# Redesigning a minibinder against an oyster phospholipase A2

The target is phospholipase A2 from Ostreidae, the oyster family, an enzyme that cuts fatty acids from phospholipids. The binder is a 90-residue minibinder.

Target sequence: MHSNAIAKLGLVEQYAGRRKRDLTQFGHMIYSSTGRDPFEFIDYGNWCGLGGNGSVIDAIDECCFHHDNCYAVIIGIPACGSVYTTKYNFNISKGEIECHDERPCERALCNCDRRASLCFHANRKAYNSTNKGILAKLISKLLKGFSIKKRIPIQAE

Starting binder sequence: MSELEPIPLEEAARLAAEAYRRAREGRRPLFRPPPPDFELSEAYWVDGASPEAVLRIVWEDEGEANPIHYGLAYDERGRPFLLVWRRRPR

Modelled complex:
């Protein structure tokens, strides 16, 4: 095993790369389409974010339900890499999202994210913060970065 | 003719119901059926298709604003098929 410094560096690079690629691309689409912080969609309803089960509870959750099933097609094709690490190319111009890849896995992944972003926009008035998951509500209270100093210690106790 | 072999929709509906039942009984399903206001619009066997041909189904819907629901599933013998549901027109 390499030294601790090398292992730590590898973990940091992996986390930074994944956060930049995944959060920046899909998150950029979401912010551009809705004006909302993309983190508001990480654990929402039964289908937005981690895993999914149960009924669709509102129109935003339905967007995620379709998005999860779009991803499942790509995941089911062994020739494609991980949907969570694959980079794609897109731009946003005049309120439109254009996917640019010639390679099919990247193009399809981009379109899955594009459709979800457009779906969030079309249903943006349905977003209801009471539909965030219990864990997301707790984590948000504990991990609101610079607000945590004055909120989470007070709210947690 | 496209690389994808179409499945008649009545047969595809039966295949989808059976595949979902099997996955629910023993494992996490690869897909979940869409809400009731969606209807099955296309279905294809994909075992003879290139990955590109399958992915173009997802790719080629770029112009539609309405949600589209996809399912990738397997019949009882493991033959893969792709399902596409679209919201019913008003």
């Amino acid at each position: 095993m390499h030294s601790n410094a090398i292992a730590k560096l590898g973990l940091v690079e992996q986390y930074a790369g994944r956060r930049k690629r995944d959060l920046t691309q899909f998150g950029h689409m979401i912010y551009s389409s809705t004006g909302r912080d993309p983190f508001e969609f990480i654990d929402y309803g039964n289908w937005c974010g981690l895993g999914g089960n149960g009924s669709v509870i509102d129109a935003i959750d339905e967007c995620c339900f379709h998005h999860d099933n779009c991803y499942a097609v790509i995941i089911g094709i062994p020739a494609c890499g991980s949907v969570y690490t694959t980079k794609y190319n897109f731009n946003i111009s005049k309120g439109e999202i254009e996917c640019h890849d010639e390679r099919p896995c990247e193009r399809a992944l981009c379109n899955c994210d594009r459709r979800a972003s457009l779906c969030f926009h079309a249903n943006r008035k349905a977003y209801n913060s009471t539909n965030k998951g219990i864990l997301a509500k707790l984590i948000s209270k504990l991990l609101k970065g610079f607000s945590i100093k004055k909120r989470i210690p007070i709210q947690a106790e | 003719m496209s690389e994808l072999e179409p499945i008649p929709l009545e047969e595809a509906a039966r295949l989808a119901a059976e595949a979902y039942r099997r996955a629910r009984e023993g494992r996490r399903p690869l897909f979940r059926p869409p809400p009731p206001d969606f209807e099955l619009s296309e279905a294809y066997w994909v075992d003879g298709a290139s990955p590109e041909a399958v992915l173009r189904i997802v790719w080629e819907d770029e112009g539609e604003a309405n949600p589209i629901h996809y399912g990738l599933a397997y019949d009882e013998r493991g033959r893969p098929f792709l399902l596409v549901w679209r919201r019913r027109p008003r």

Every structure and every binding outcome below was computed from predicted interfaces; nothing has been measured in the laboratory.

The target site has three characters. Its greasy part is formed by V73, I74, I77, C80, P104, C105 and A108. Beside it lies a basic stretch with R107, R114 and R115. At the other edge are the aromatic residues W47 and F65, with the polar or charged residues E62, H66 and N69 close by.

In the starting model, binder helix 2 covered the greasy part with P51, V54, L55 and V58, while W59 lay against target P104 and R107. Binder D61 formed a salt bridge with target R115. Binder R32 lay against target W47 and F65, and binder H69 contacted target F65, H66 and N69. Each candidate below was built on the parent, meaning the best design so far.

## S41V, G63L and P67T

The first candidate carried three changes. S41, in strand 1, and G63, in a loop, had no steady contact with the target. P67, in the next loop, rested against target H66.

Predicted affinity rose, and all three changes were carried into the new parent. None of the new side chains held a steady target contact, and the one to H66 was lost. Elsewhere, the backbones of binder V58 and E60 gained hydrogen bonds to target R115, while D61 lost its salt bridge there. The contacts don't show which change mattered; an indirect effect on the binder's own fold is possible.

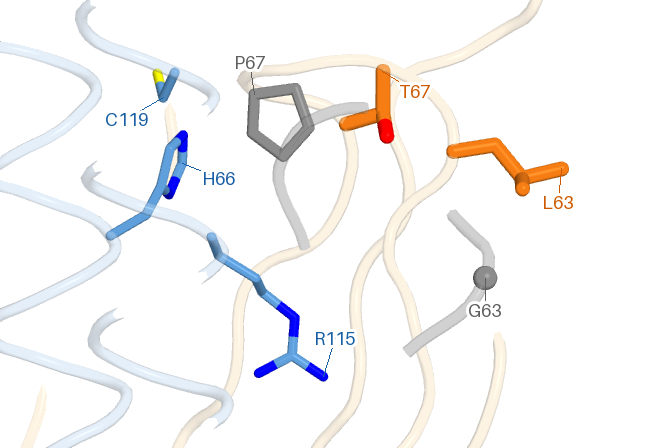
Close-up of P67T and G63L near target H66, R115 and C119, with the old side chains in gray, the new ones in orange and the target's residues in blue. Throughout, dashed lines are the polar contacts of just the one model drawn; the description keeps to bonds found in a majority of the models.

## R32G

R32 sat in a loop, its side chain lying against target W47 and F65 and hydrogen-bonding to the backbone of G52. Its own backbone also hydrogen-bonded to target N69. This change replaced it with glycine.

Predicted affinity fell sharply, so the parent kept R32. Only a faint contact with target F65 remained. Glycine has no side chain to cover the aromatic residues or to carry a charge, which probably accounts for much of the loss.

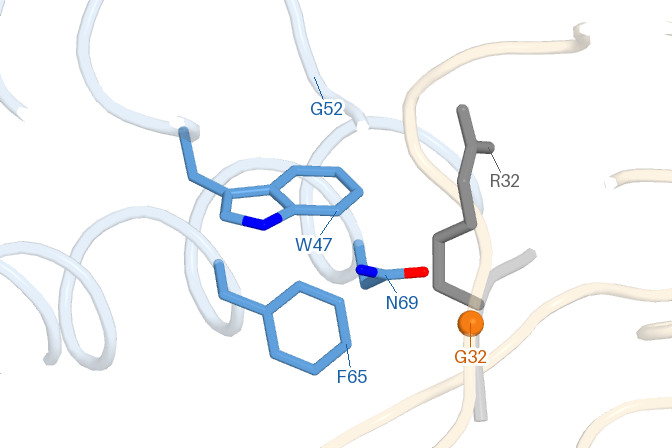
Close-up of R32G with target W47, G52, F65 and N69.

## E62D

Binder E62, in the loop after helix 2, lay against target R115. The change to aspartate kept the negative charge but shortened the side chain.

The candidate was predicted to bind less well than the parent and was set aside. D62 formed a salt bridge with target R114, yet the contact with R115 went, as did the backbone hydrogen bond from binder E60 to R115. The shorter acid may have suited this spot less well, although a new salt bridge alone would have suggested the opposite result.

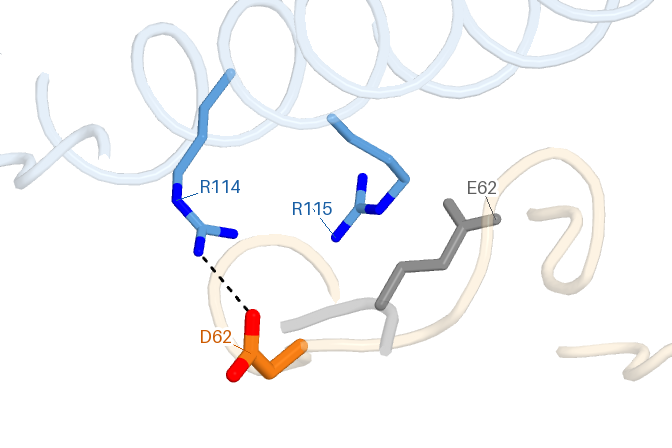
Close-up of E62D with target R114 and R115.

## L30N, V58I and N66Y

Three changes came together here. L30, in a loop, only brushed target A72. V58, in helix 2, lay against target V73 and A108, with a backbone hydrogen bond to R115. N66 hydrogen-bonded through its side chain to the backbone of target A59 and C63, and also touched E62, C63 and H66.

Predicted affinity dropped, and the parent stood. I58 kept its contacts and added C70, but N30 touched nothing steadily and Y66 moved to target A122. Losing the polar contacts of N66 may have contributed, but the three effects can't be separated.

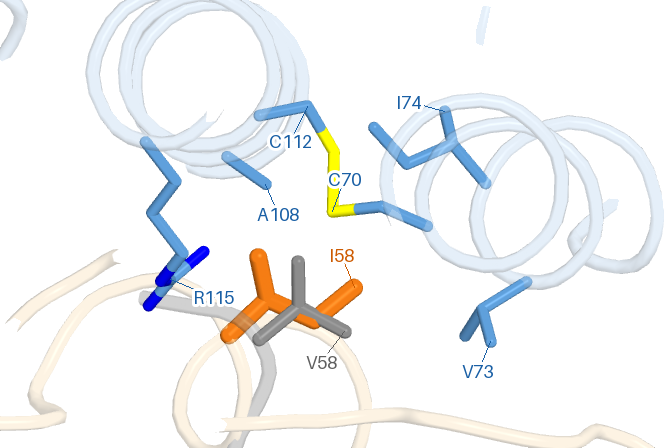
Close-up of V58I with target C70, V73, I74, A108, C112 and R115.

## E52P

E52, in helix 2, rested against target P104. The change put proline there.

A large fall in predicted affinity followed, and the parent was retained. The model no longer placed the binder reliably on the site, so no new contacts can be described. Proline is rigid and lacks the backbone NH that helices commonly use, so a disturbed helix is a plausible cause.

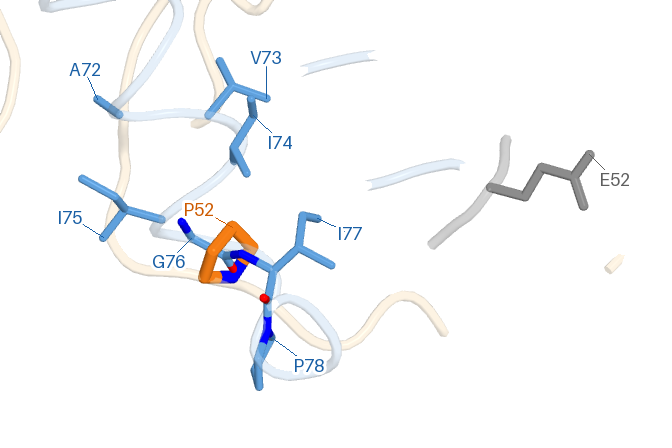
Close-up of E52P, laid onto the earlier design's pose, with target A72, V73, I74, I75, G76, I77 and P78.

## E60Y, A65S and L82F

This candidate altered two loop residues and one in strand 3. The backbone of E60 hydrogen-bonded to target R115, A65 touched C119, and L82 lay against V73.

Predicted affinity was far below the parent's, and none of the changes was kept. The predicted placement was again unreliable. E60Y removed a negative charge near a basic stretch, which may have hurt, but the blame can't be divided among the three.

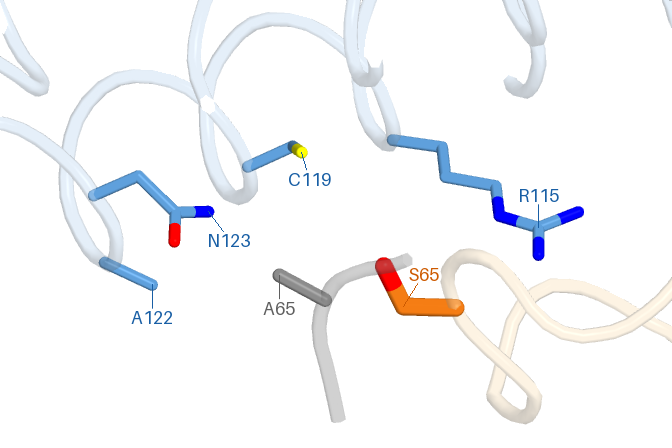
Close-up of A65S with target R115, C119, A122 and N123.

## R32Y, V54L and V58W

R32 still covered target W47 and F65, with its hydrogen bonds to G52 and N69. V54 touched target I77, and V58 lay against V73 and A108. All three were exchanged for other side chains, tryptophan being the largest.

The prediction was weaker binding, so the parent went unchanged. Y32 kept the aromatic contacts and the backbone bond to N69 but lost the one to G52. L54 still met I77, and W58 reached C70, V73, I74, A108 and C112. Meanwhile binder L55 lost I74, I77 and C105. The bulky tryptophan may have crowded its neighbor, though the combination leaves this open.

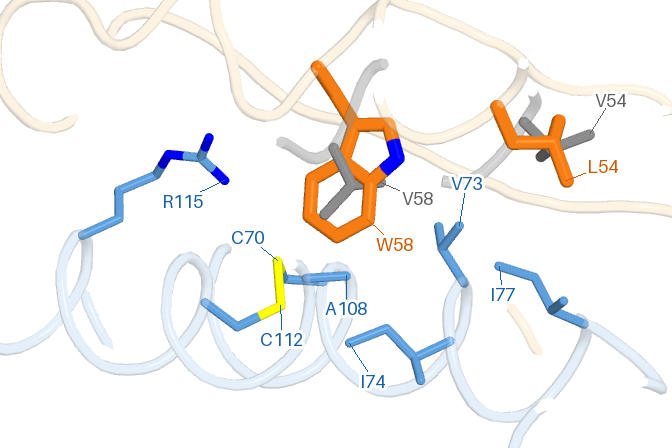
Close-up of V58W and V54L with target C70, V73, I74, I77, A108, C112 and R115.

## V58L

Here position 58 was changed alone. V58 lay against target V73 and A108, and its backbone hydrogen-bonded to R115.

Predicted affinity climbed, and L58 joined the parent. The leucine kept V73 and A108 and added I74, while its backbone bond to R115 disappeared. A slightly longer, flexible greasy side chain probably filled this nonpolar surface better than valine.

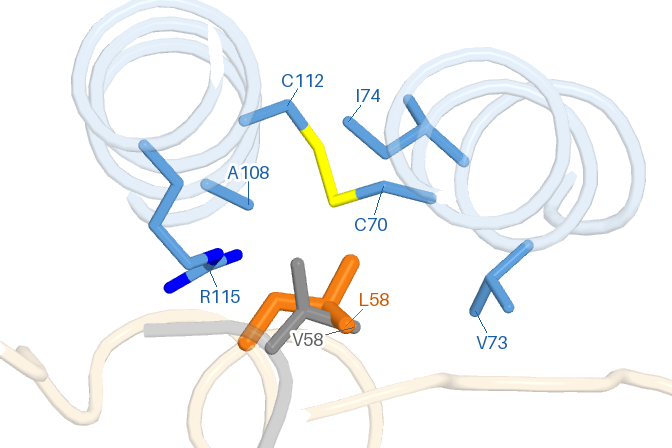
Close-up of V58L with target C70, V73, I74, A108, C112 and R115.

## V54A, L58F and I68L

V54 touched target I77, the new L58 covered V73, I74 and A108, and I68, in strand 2, lightly met H66 and R115. This candidate changed all three.

Predicted affinity collapsed relative to the parent, which stayed in place. A54 kept only a trace of its contact with I77, and L68 behaved like I68. F58 gained contacts with C70 and C112, but binder L55 and W59 both lost A108. The smaller alanine and the bulkier phenylalanine may each have upset the fit; their shares are unknown.

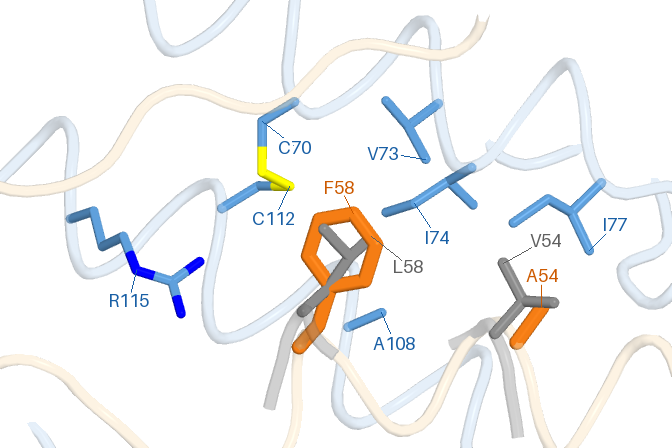
Close-up of L58F and V54A with target C70, V73, I74, I77, A108, C112 and R115.

## R32G and N66S

R32G returned, now paired with N66S. R32 lay against target W47 and F65 and hydrogen-bonded to N53; N66 held the backbone of A59 and C63.

Predicted affinity was essentially unchanged, and the parent was kept. G32 only grazed F65, and S66 touched C119. N66S may have offset the loss of arginine, or R32 may have mattered less in this parent; the contacts don't decide.

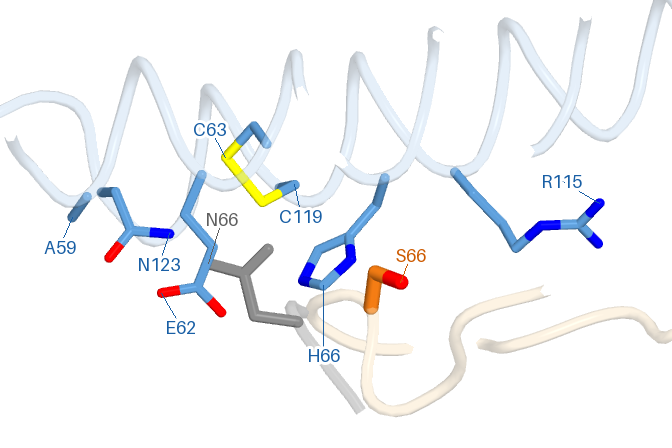
Close-up of N66S with target A59, E62, C63, H66, R115, C119 and N123.

## A17R

A17, in helix 1, had no steady contact with the target. The change gave it a long, positively charged side chain.

No real shift in predicted affinity appeared, and the parent remained. R17 made no steady contact either, which fits a position away from the interface.

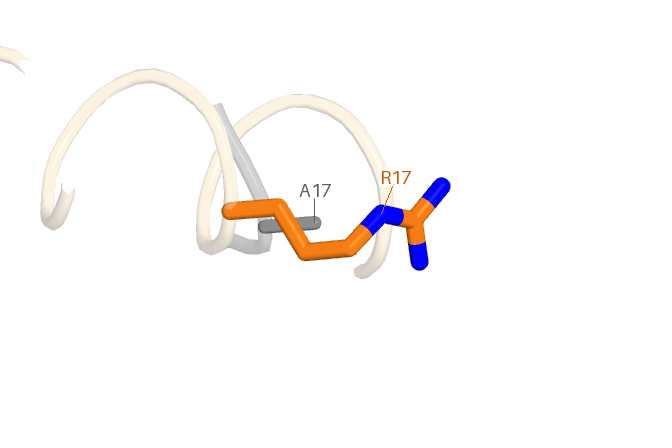
Close-up of A17R, with no target residue close enough to be drawn.

## A17R, R32G and N66S

The previous changes were then combined: A17 touched nothing, while R32 and N66 held the contacts already described.

Predicted affinity again stayed level with the parent's, which was not replaced. R17 and S66 had no steady contacts, and G32 only grazed F65. Binder F31 newly touched target W47, D68 and N69, perhaps partly making up for the missing arginine.

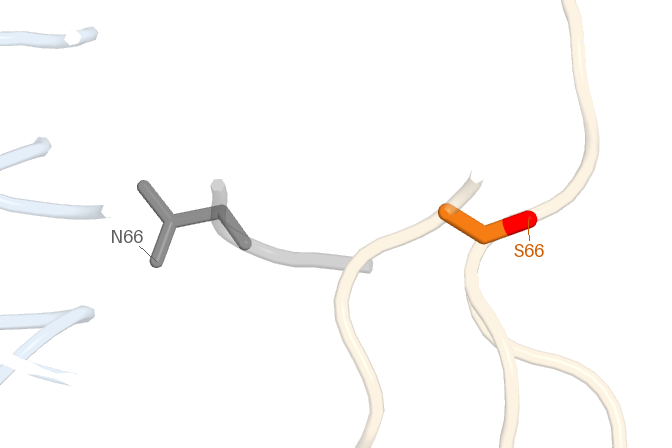
Close-up of N66S, with the old binder laid onto the new pose and no target residue close enough to be drawn.

## H69F

H69, in strand 2, lay against target F65, H66 and N69 and hydrogen-bonded to H66. Phenylalanine kept an aromatic ring but removed the polar nitrogens.

Predicted affinity fell steeply, and H69 stayed in the parent. F69 touched the same three residues without the hydrogen bond. Loss of that polar partner is the likeliest reason, though binder E62 and N66 also lost contacts.

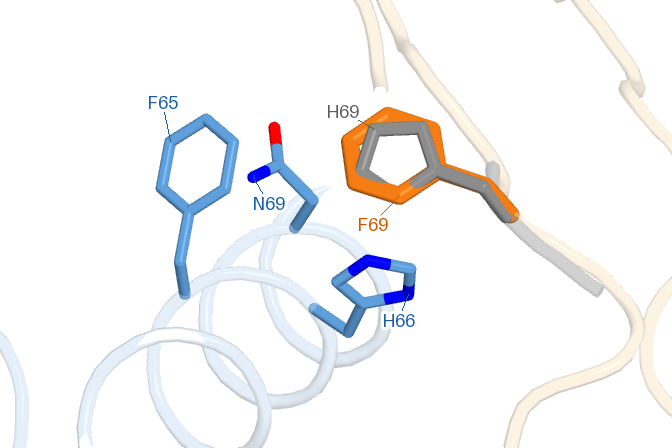
Close-up of H69F, with the old binder laid onto the new pose and target F65, H66 and N69 drawn.

## P33A

P33, in the loop beside R32, only brushed target F65. The change was to alanine.

The candidate had lower predicted affinity, so the parent held. A33 brushed F65 just as before, but binder N66 lost its hydrogen bonds to A59 and C63. Alanine is less rigid than proline, so a looser loop is possible, though the contacts give no direct proof.

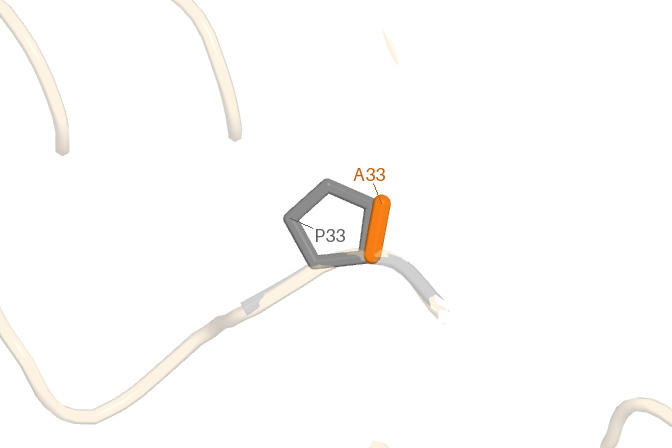
Close-up of P33A, with no target residue close enough to be drawn.

## L55V

L55, in helix 2, lay against target I77, C80, P104, C105 and A108. Valine is a shorter greasy residue.

Predicted affinity barely moved, and L55 was retained. V55 kept every contact but C80, so most of the nonpolar surface was still covered, which probably explains the small effect.

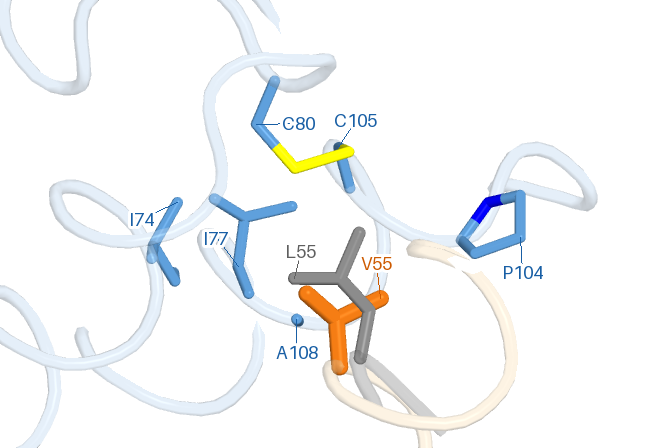
Close-up of L55V with target I74, I77, C80, P104, C105 and A108.

## N66S and T67E

N66 held the backbone of target A59 and C63, while T67 had no steady contact. The paired changes brought in a smaller polar residue and a negative charge.

Predicted affinity improved, and both changes entered the parent. S66 made only light contact with E62, H66 and C119, and E67 none that was steady. Elsewhere, binder E60 gained a salt bridge with target R115 and the backbone of D61 a hydrogen bond to R114. Added negative charge may suit this basic region, but the pair doesn't reveal which change helped.

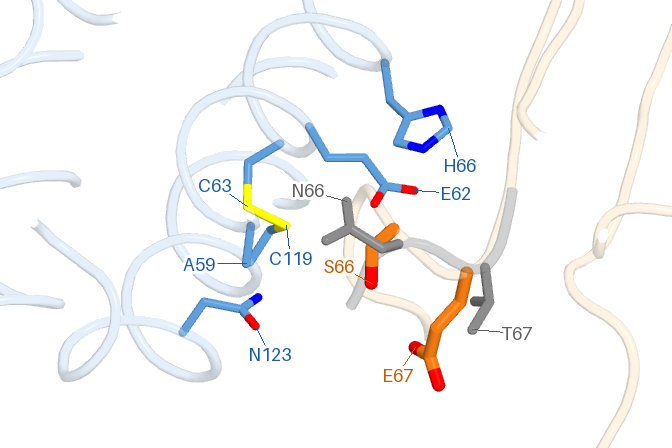
Close-up of N66S and T67E with target A59, E62, C63, H66, C119 and N123.

## A65V

A65 lay against target R115 and C119, with a backbone-to-backbone hydrogen bond to R115. Valine added bulk.

A severe loss of predicted affinity resulted, leaving the parent as it was. V65 still touched R115 but lost C119 and the backbone bond, while binder E60 lost its salt bridge with R115. The larger side chain probably didn't fit this close contact.

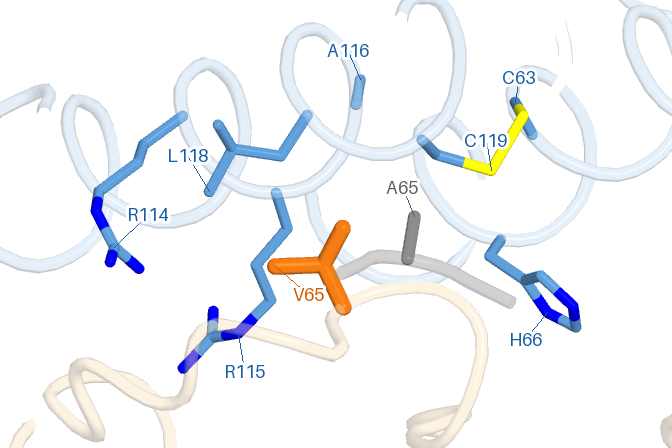
Close-up of A65V with target C63, H66, R114, R115, A116, L118 and C119.

## I68V

I68, in strand 2, lightly met target H66 and R115. Valine shortened it slightly.

Predicted affinity declined, and I68 stayed. V68 lay more firmly against R115, yet binder E60 lost its salt bridge there and W59 its hydrogen bond to the backbone of P104. Those losses may outweigh the local gain, though why so small a change caused them is unclear.

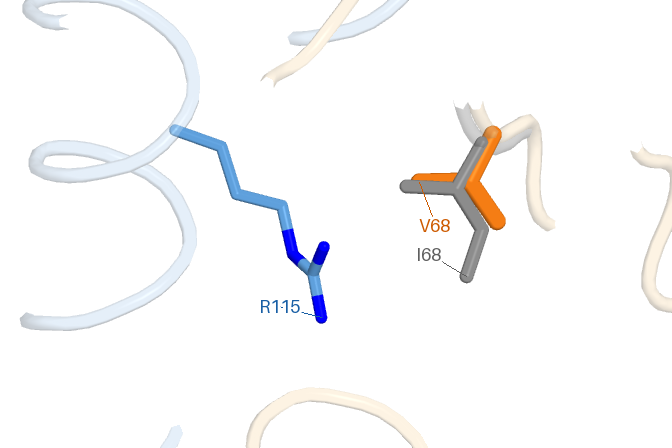
Close-up of I68V with target R115.

## The final design

The best design carried S41V, V58L, G63L, N66S and P67E, the last reached by way of threonine. Its predicted affinity was far above that of the start.

Final binder sequence: MSELEPIPLEEAARLAAEAYRRAREGRRPLFRPPPPDFELVEAYWVDGASPEAVLRILWEDELEASEIHYGLAYDERGRPFLLVWRRRPR

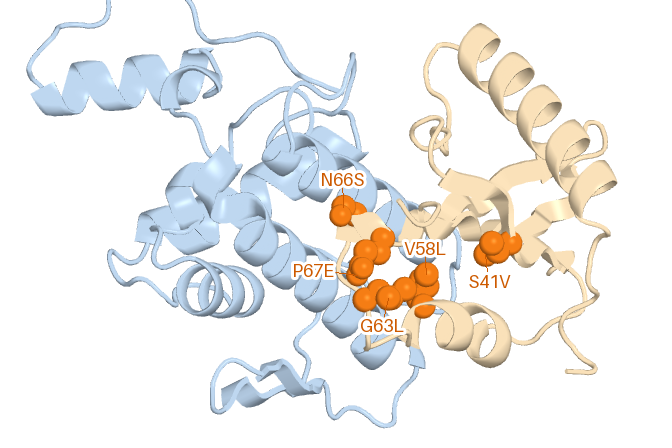
The whole final complex, with the target in pale blue, the binder in pale orange and the side chains that differ from the start shown as orange spheres.

## What this target wants from a binder

The predictions favor a greasy helix face against target V73, I74, I77, C80, C105 and A108. Leucine was the best choice seen at 58; isoleucine, tryptophan and phenylalanine appeared only in losing combinations, so their own effects are uncertain. Position 55 accepted leucine or valine. Proline at 52 is best avoided.

Near target R114 and R115, the predictions favor acidic residues: glutamate at 62 rather than aspartate, with E60 and D61 also in contact. S66 and E67 helped as a pair. Position 65 should stay small: valine was costly, and even serine appeared in a failing combination.

At the aromatic edge, H69 needs its polar ring, and P33 is better kept than changed to alanine. Arginine at 32 is the safer choice, since glycine alone was costly, although glycine with S66 held level in a later parent. Isoleucine is favored over valine at 68. Position 17 seems free to vary, at least between alanine and arginine.